The target was a MIP18 family-like domain-containing protein from Bacillus sp. M6-12, and the sequence used may be just one domain of it. Its binding site combined exposed loops, offering both hydrophobic side chains and backbone hydrogen-bonding groups, with neighbouring helices.

Target sequence: MENNSMIITNEKQSIIRNILSEVVDPCSVAMGVPLNVLDMGLLKNIEEKENGEVAIHLRITSPMCTMVSYFIKEIEERTNEFPGIGNVICVVDNGIEWEPGMMTKEAVQKRMDYLHSLDRKMSRKIT

The starting design was a 78-residue minibinder: SKEVVRELLEIILEKAVDGELSLNEAAKKLGEVKKENPDVSKKDVILFIIELSDEFGEFHPADVNFIIQEFKFYADNR

The predicted pose of the binder on its target:
């Protein structure tokens, strides 16, 4: 009987990552640039324990994020709709580790485009 | 030193309370202080921001969250 808790099947990982790509980080919406969990680089790893339980390890962007519980609940609800995954829990960190370099290239570009749009609306001084 | 950095952060956040700086302008200046003080960790700066904002009592949690998130962008020299 296999007791390796470090390996999750490719199928389970793909399903979970697809769900995460559909969940928007609410702090990104408040900033005007809605970005999903994967684009923001919030996913640390997915762990399948020996008992079949799956832990989704997430990092949050700030210790002061007030909406973490809502998007965690959404992730857990969506994963529970897939009976082949087993029991799923989210484990969040303290909001220190996340850095902008963890965002995907697409997310960085969307943010840059948004900021450039703001600069055009606000007179840019050339000096 | 941590003491010098904390004093600089306090001045910046006080200007945000007074309306002299926008939250974005404050976050930018906080990032510049971090870049100029490489021996003070980002963690320490974030903890100072939380402590000082609580001491002022004039910041909503969402505003502190905005400042910390934008600080991370500015501190990374992006």

Every structure here was predicted, and every effect on binding was a computed judgement of the modelled interface rather than a measurement.

At the start, the binder's third and fourth helices faced the target. Binder residues I46, I50, V64 and I68 gathered around the target's P63 and M64. The binder's K72 hydrogen-bonded to the backbone of target residues T61, G95, I96 and W98, while its F73 lay against the target's W98, P100, M103 and R111. The starting design served as the first running best.

## Candidate 1: N24L, V64I, D76Y, R78Q

Scoring placed N24L, V64I, D76Y and R78Q together above the running best in predicted binding. On helix 4, D76 had put a negative charge near the target's E99, whereas Y76 packed against that residue, plausibly relieving repulsion. The binder's I64 kept valine's contact with target M64, Q78 gave up arginine's contact with target P100, and L24 had no stable partner. No edit could be credited alone, and all four were carried forward.

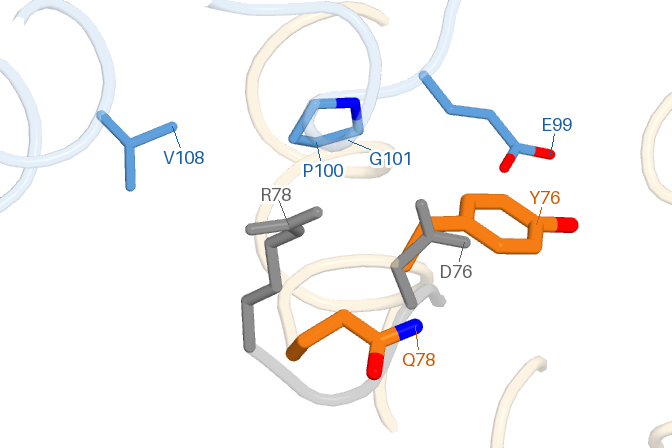
D76Y and R78Q near the target's E99, P100, G101 and V108, with old side chains gray, new ones orange and target residues blue. Here and below, any dashes link polar atoms that lie close in one sampled model; the description keeps to bonds found in a majority of the models.

## Candidate 2: F66M

After F66M, the binder was predicted to hold the target more loosely than the running best did. On helix 4, phenylalanine had rested on the target's M31, but methionine only grazed target A30. A broad, rigid ring probably covered this hydrophobic spot better than a flexible chain, and F66 stayed.

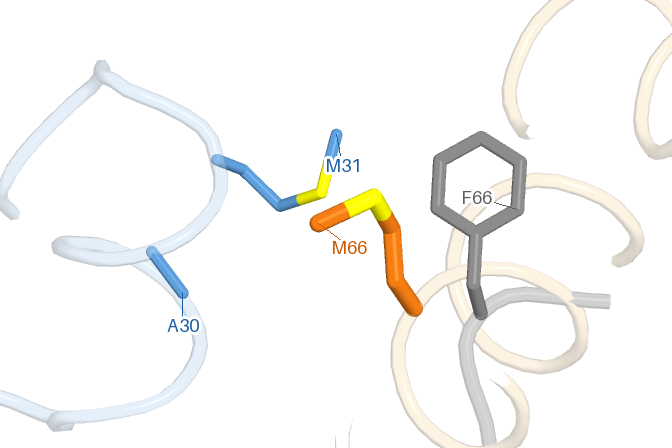
F66M beside the target's A30 and M31.

## Candidate 3: I68E, E70M

The pair I68E and E70M was flagged as probably binding far more loosely than the running best. I68 had packed against the target's S62, P63 and M64, while glutamate offered only a hydrogen bond to S62. M70 traded a salt bridge with target R111 for packing on R111 and L115. Putting a charge beside a hydrophobic loop was a plausible cost, though either edit could have contributed.

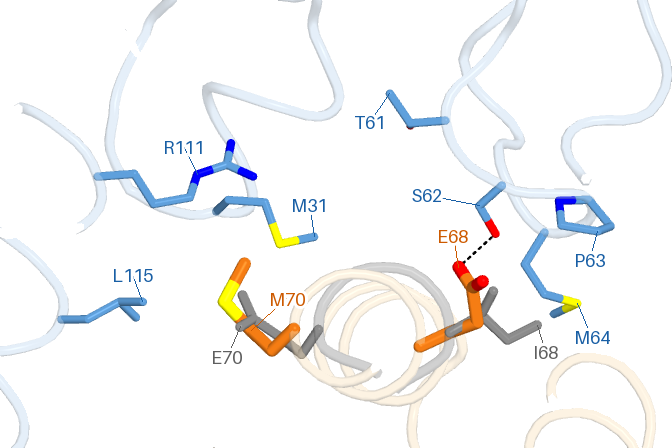
I68E and E70M with the target's M31, S62, P63, M64, R111 and L115.

## Candidate 4: K42R, P61A, Q69E, Y76K

With K42R, P61A, Q69E and Y76K, the binder likely ranked far below the running best. On helix 3, R42 hydrogen-bonded to the target's backbone from I96 to W98 but lacked lysine's salt bridge to target E99, which K76 now bridged. E69 kept its hydrogen bond to target T61 and lost contact with M31, while the binder's A61 remained peripheral. These exchanges did not clearly explain so large a drop.

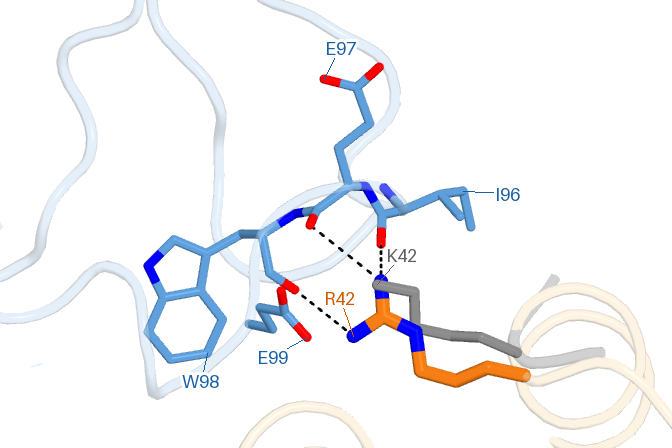
K42R alongside the target's I96, E97, W98 and E99.

## Candidate 5: L24W, I64R, E70K, Y76F

In the variant with L24W, I64R, E70K and Y76F, predicted recognition of the target was much poorer. No reliable bound arrangement emerged, so there were no new contacts to read. Chemically, I64R put a charge where isoleucine had met the target's M64, and E70K turned the partner of target R111 into a like charge. Both were suspects, but neither was tested alone.

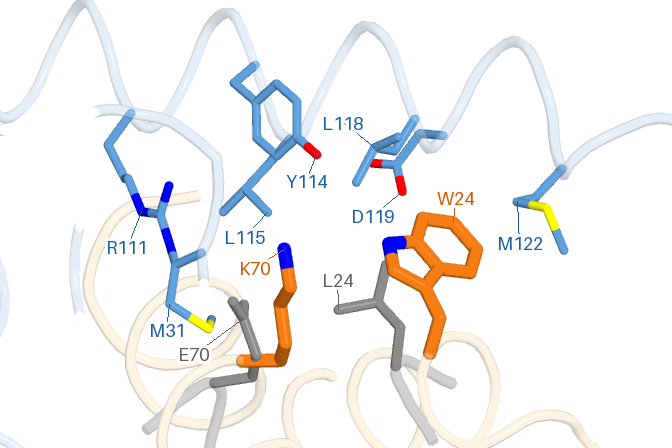
L24W and E70K with target residues including M31, R111, L115, L118 and M122.

## Candidate 6: K42Y, I46L, N65M, K72Y

Scoring put K42Y, I46L, N65M and K72Y far below the running best in predicted binding, and the binder could not be placed with confidence. The original residues had contacted both the target's T61–C65 loop and its G95–E99 loop. Losing K72 may have mattered especially, since a lysine's ammonium group can donate several hydrogen bonds to backbone carbonyls in a way tyrosine cannot.

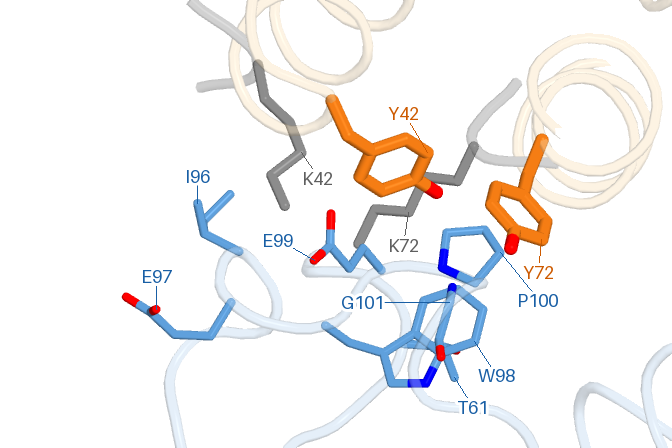
K72Y and K42Y near the target's T61 and its stretch from I96 to G101.

## Candidate 7: I46Y

After I46Y alone, the modelled grip was much looser than that of the running best. On helix 3, isoleucine had touched both P63 and I96 of the target. Tyrosine kept I96 and hydrogen-bonded to the backbone of target G95, but lost P63, and the binder shifted position. The ring was probably too bulky for the space between these loops.

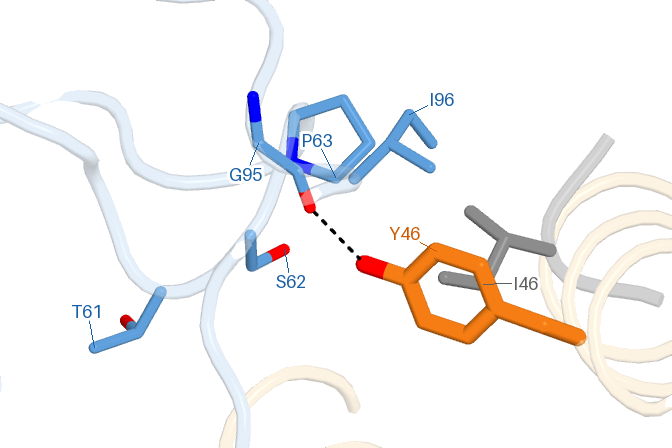
I46Y among the target's T61, S62, P63, G95 and I96.

## Candidate 8: K42Y, Q69N, K72L, F73L

K42Y, Q69N, K72L and F73L were flagged as probably far weaker in binding than the running best, with no dependable pose. Leucine could not supply K72's hydrogen bonds to the target backbone, and it offered less surface than F73 had laid against the target's W98, P100 and M103. With two other contact residues also changed, the cause remained unresolved.

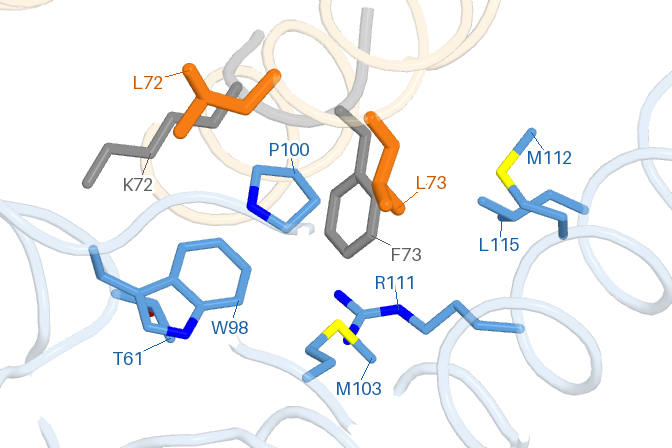
F73L and K72L with the target's T61, W98, P100, M103 and R111.

## Candidate 9: K42M, F66Y, Q69E, F73D

With K42M, F66Y, Q69E and F73D, the binder likely ranked below the running best. The binder's M42 and Y66 had no lasting contacts, giving up the target's E99 and M31 respectively, while E69 preserved glutamine's contacts. D73 replaced broad aromatic packing with a salt bridge to target R111, which apparently did not cover the combined losses.

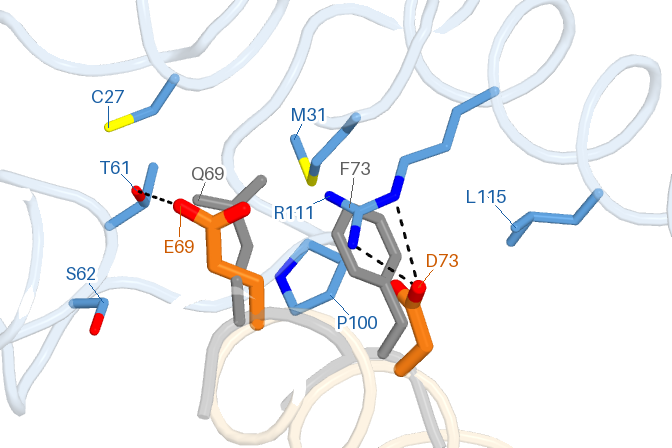
Q69E and F73D near the target's M31, T61, P100 and R111.

## Candidate 10: F73E

In the F73E variant, computed recognition was much poorer, and no convincing complex formed. This single edit suggested that the patch around the target's W98, P100 and M103 favored a hydrophobic ring over a carboxylate. The contacts did not explain why candidate 9, also acidic here, had suffered less.

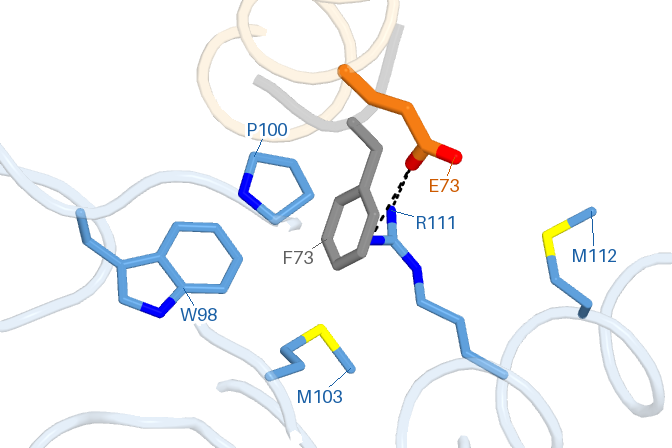
F73E facing the target's W98, P100, M103, R111 and M112.

## Candidate 11: N65F

Scoring left N65F level with the running best in predicted binding. On helix 4, asparagine had hydrogen-bonded to the target's S62 and the backbone of C65. Phenylalanine packed against target C27, S62, M64 and C65, with its own backbone bonding to S62. Added packing seemed to offset the lost side-chain hydrogen bonds, and N65 was retained.

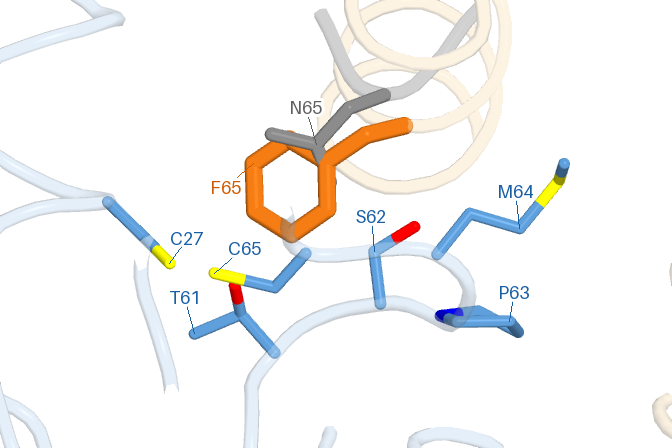
N65F beside the target's C27 and its T61–C65 loop.

## Candidate 12: L47Y, Q69V

After L47Y and Q69V, the binder was expected to hold on more tightly than the running best did. On helix 3, leucine had made no consistent contact, whereas Y47 reached the target's I96. V69 dropped glutamine's hydrogen bond to target T61 but still packed on T61 and M31. Wider coverage of I96, a better nonpolar fit at position 69, or both could explain the gain. The pair was carried forward.

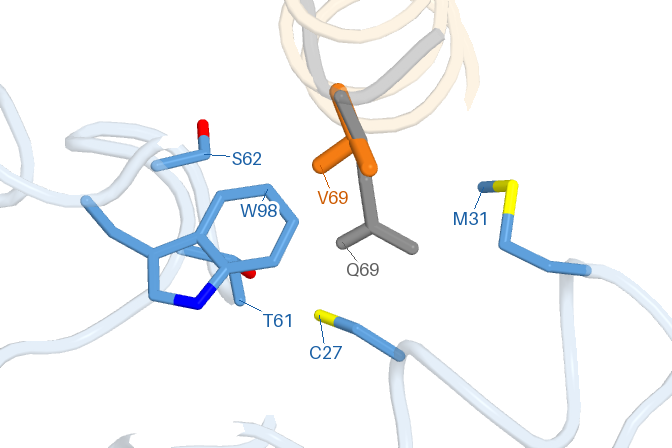
Q69V with the target's C27, M31, T61, S62 and W98.

## Candidate 13: N77M

N77M was flagged as probably binding more tightly than the running best. In the loop after helix 4, asparagine had only brushed the target's P100, while methionine lay against M112, L115 and H116 on a target helix. The binder shifted, bringing its L24 onto target L118 and M122, although its K42 lost backbone hydrogen bonds to target I96 and E97. The long nonpolar side chain apparently extended the interface onto a hydrophobic surface, and the edit was kept.

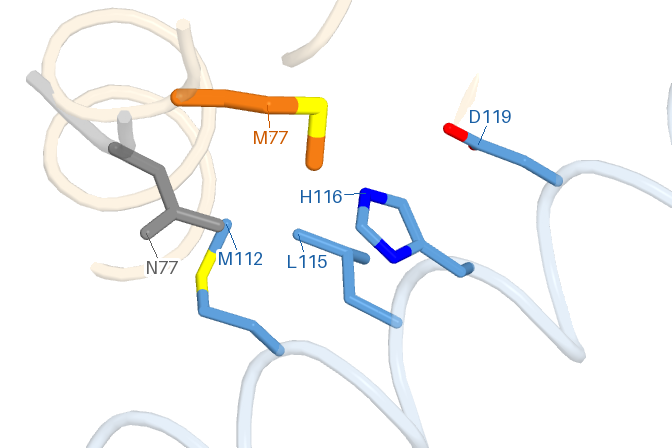
N77M near the target's M112, L115, H116 and D119, with the old binder superimposed on the new pose.

## Candidate 14: E25M, N65Q, I68Q, Y74L

With E25M, N65Q, I68Q and Y74L, the binder likely fell far below the running best. Its E25 had touched target M122, and its Y74 had packed on target L115 and hydrogen-bonded to D119; neither replacement kept a stable contact. Q65 stayed against the target's M64 and C65. Q68, like the earlier glutamate, exchanged packing for a hydrogen bond to target S62, again hinting that this position needed a hydrophobic residue.

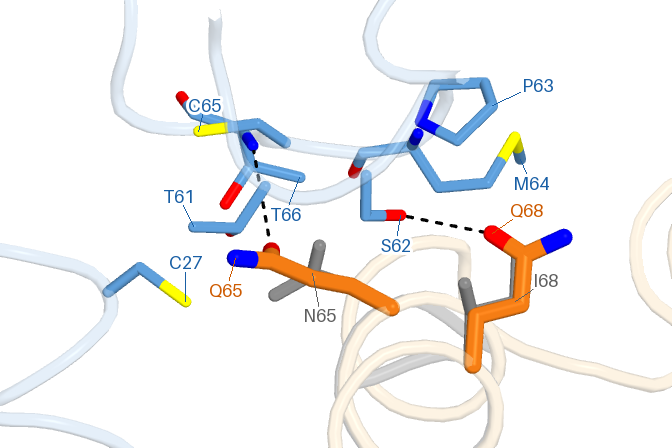
N65Q and I68Q along the target's T61–T66 loop and C27.

## Candidate 15: K43R

In the K43R variant, predicted recognition was intact. Both side chains packed on the target's I96 from helix 3, probably through their aliphatic stems, so the type of charged tip mattered little. K43 stayed.

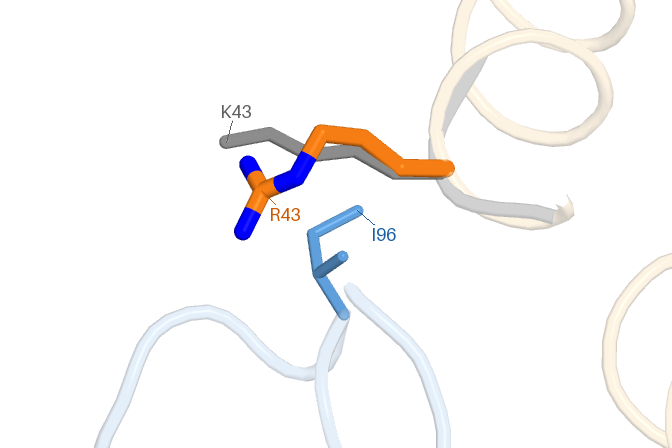
K43R against the target's I96.

## Candidate 16: A62Q

Scoring placed A62Q about even with the running best in predicted binding. At this end of helix 4, alanine and glutamine both only skimmed the target's T66. The longer side chain found no new partner and was not adopted.

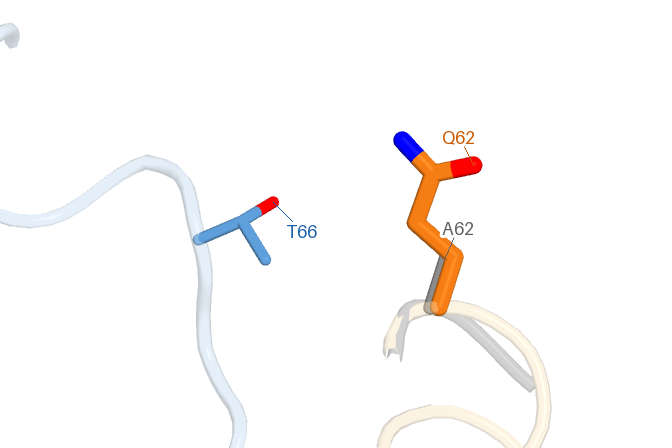
A62Q near the target's T66.

## Candidate 17: V69A

After V69A, the modelled hold was looser than that of the running best. Alanine still touched the target's M31 but no longer reached T61, and the binder's I46 lost its packing on target P63 and I96. Valine's two extra methyl groups probably filled useful space, so V69 remained.

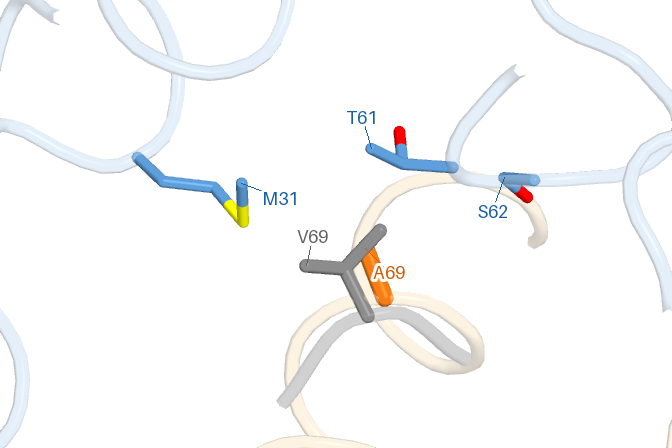
V69A with the target's M31, T61 and S62.

## Candidate 18: E10R

E10R was flagged as probably indistinguishable from the running best in binding. Neither residue at this helix 1 position made a steady contact with the target, which likely explained why reversing the charge did so little. E10 was kept.

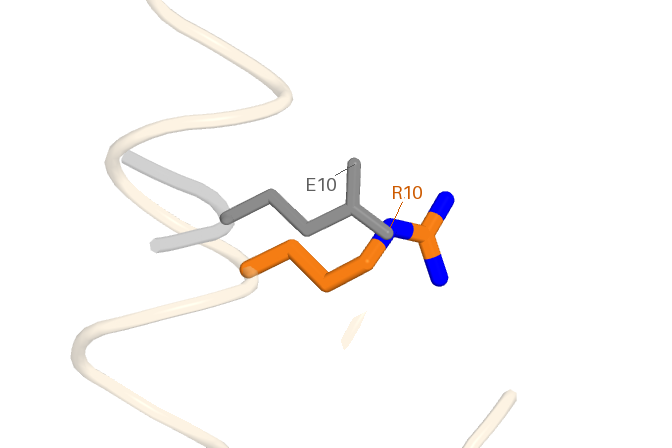
E10R, with no target residue close enough to be drawn.

## Candidate 19: K43F, E70F

With K43F and E70F, the binder likely ranked below the running best. F43 packed on the target's I96 as lysine had. F70 kept contact with target M31 and added L115 but surrendered the salt bridge to R111. As in candidate 3, extra hydrophobic contact may not have repaid that loss, although position 70 was never changed alone.

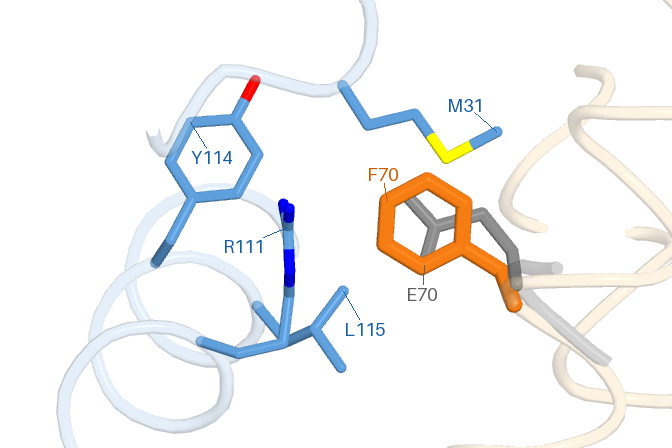
E70F among the target's M31, R111, Y114 and L115.

## The overall best

Candidate 13 was the overall best, carrying N24L, L47Y, V64I, Q69V, D76Y, N77M and R78Q. Its interface was confidently modelled, and its predicted binding was far better than that of the starting design.

Final sequence: SKEVVRELLEIILEKAVDGELSLLEAAKKLGEVKKENPDVSKKDVIYFIIELSDEFGEFHPADINFIIVEFKFYAYMQ

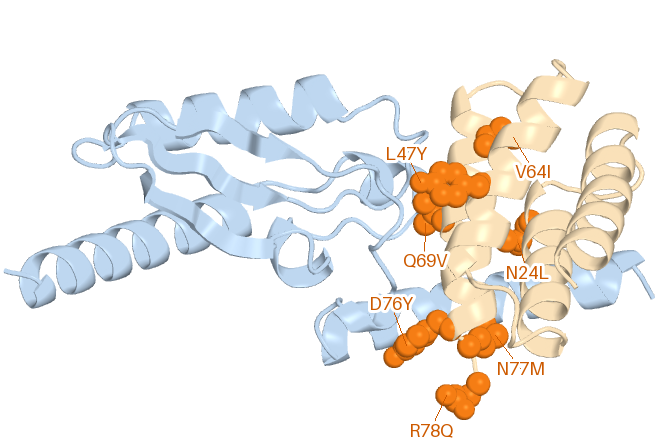
The whole final complex, with the target pale blue, the binder pale orange and side chains that differ from the start as orange spheres.

## What this target wants

The predictions favored compact hydrophobic side chains around the target's P63 and M64, supplied by binder residues I46, I50, I64 and I68. They preferred phenylalanine at binder position 66 against target M31, and valine over alanine at 69 against target M31 and T61. The binder's F73 anchored the patch around target W98 and P100, while methionine at 77 extended the interface to target M112 and L115. Tyrosines at binder positions 47 and 76 belonged to favored combinations but were not tested individually.

Among polar contacts, the predictions favored designs that kept K72 bonded to the target backbone, E70 paired with target R111 and Y74 bonded to target D119, though this evidence came from grouped edits. Binder positions 10, 43, 62 and 65 each tolerated a single substitution. The predictions argued against a bulky ring at 46, an acid at 73 and, less certainly, polar residues at 68. A new hydrogen bond or salt bridge was generally a poor trade for established hydrophobic packing.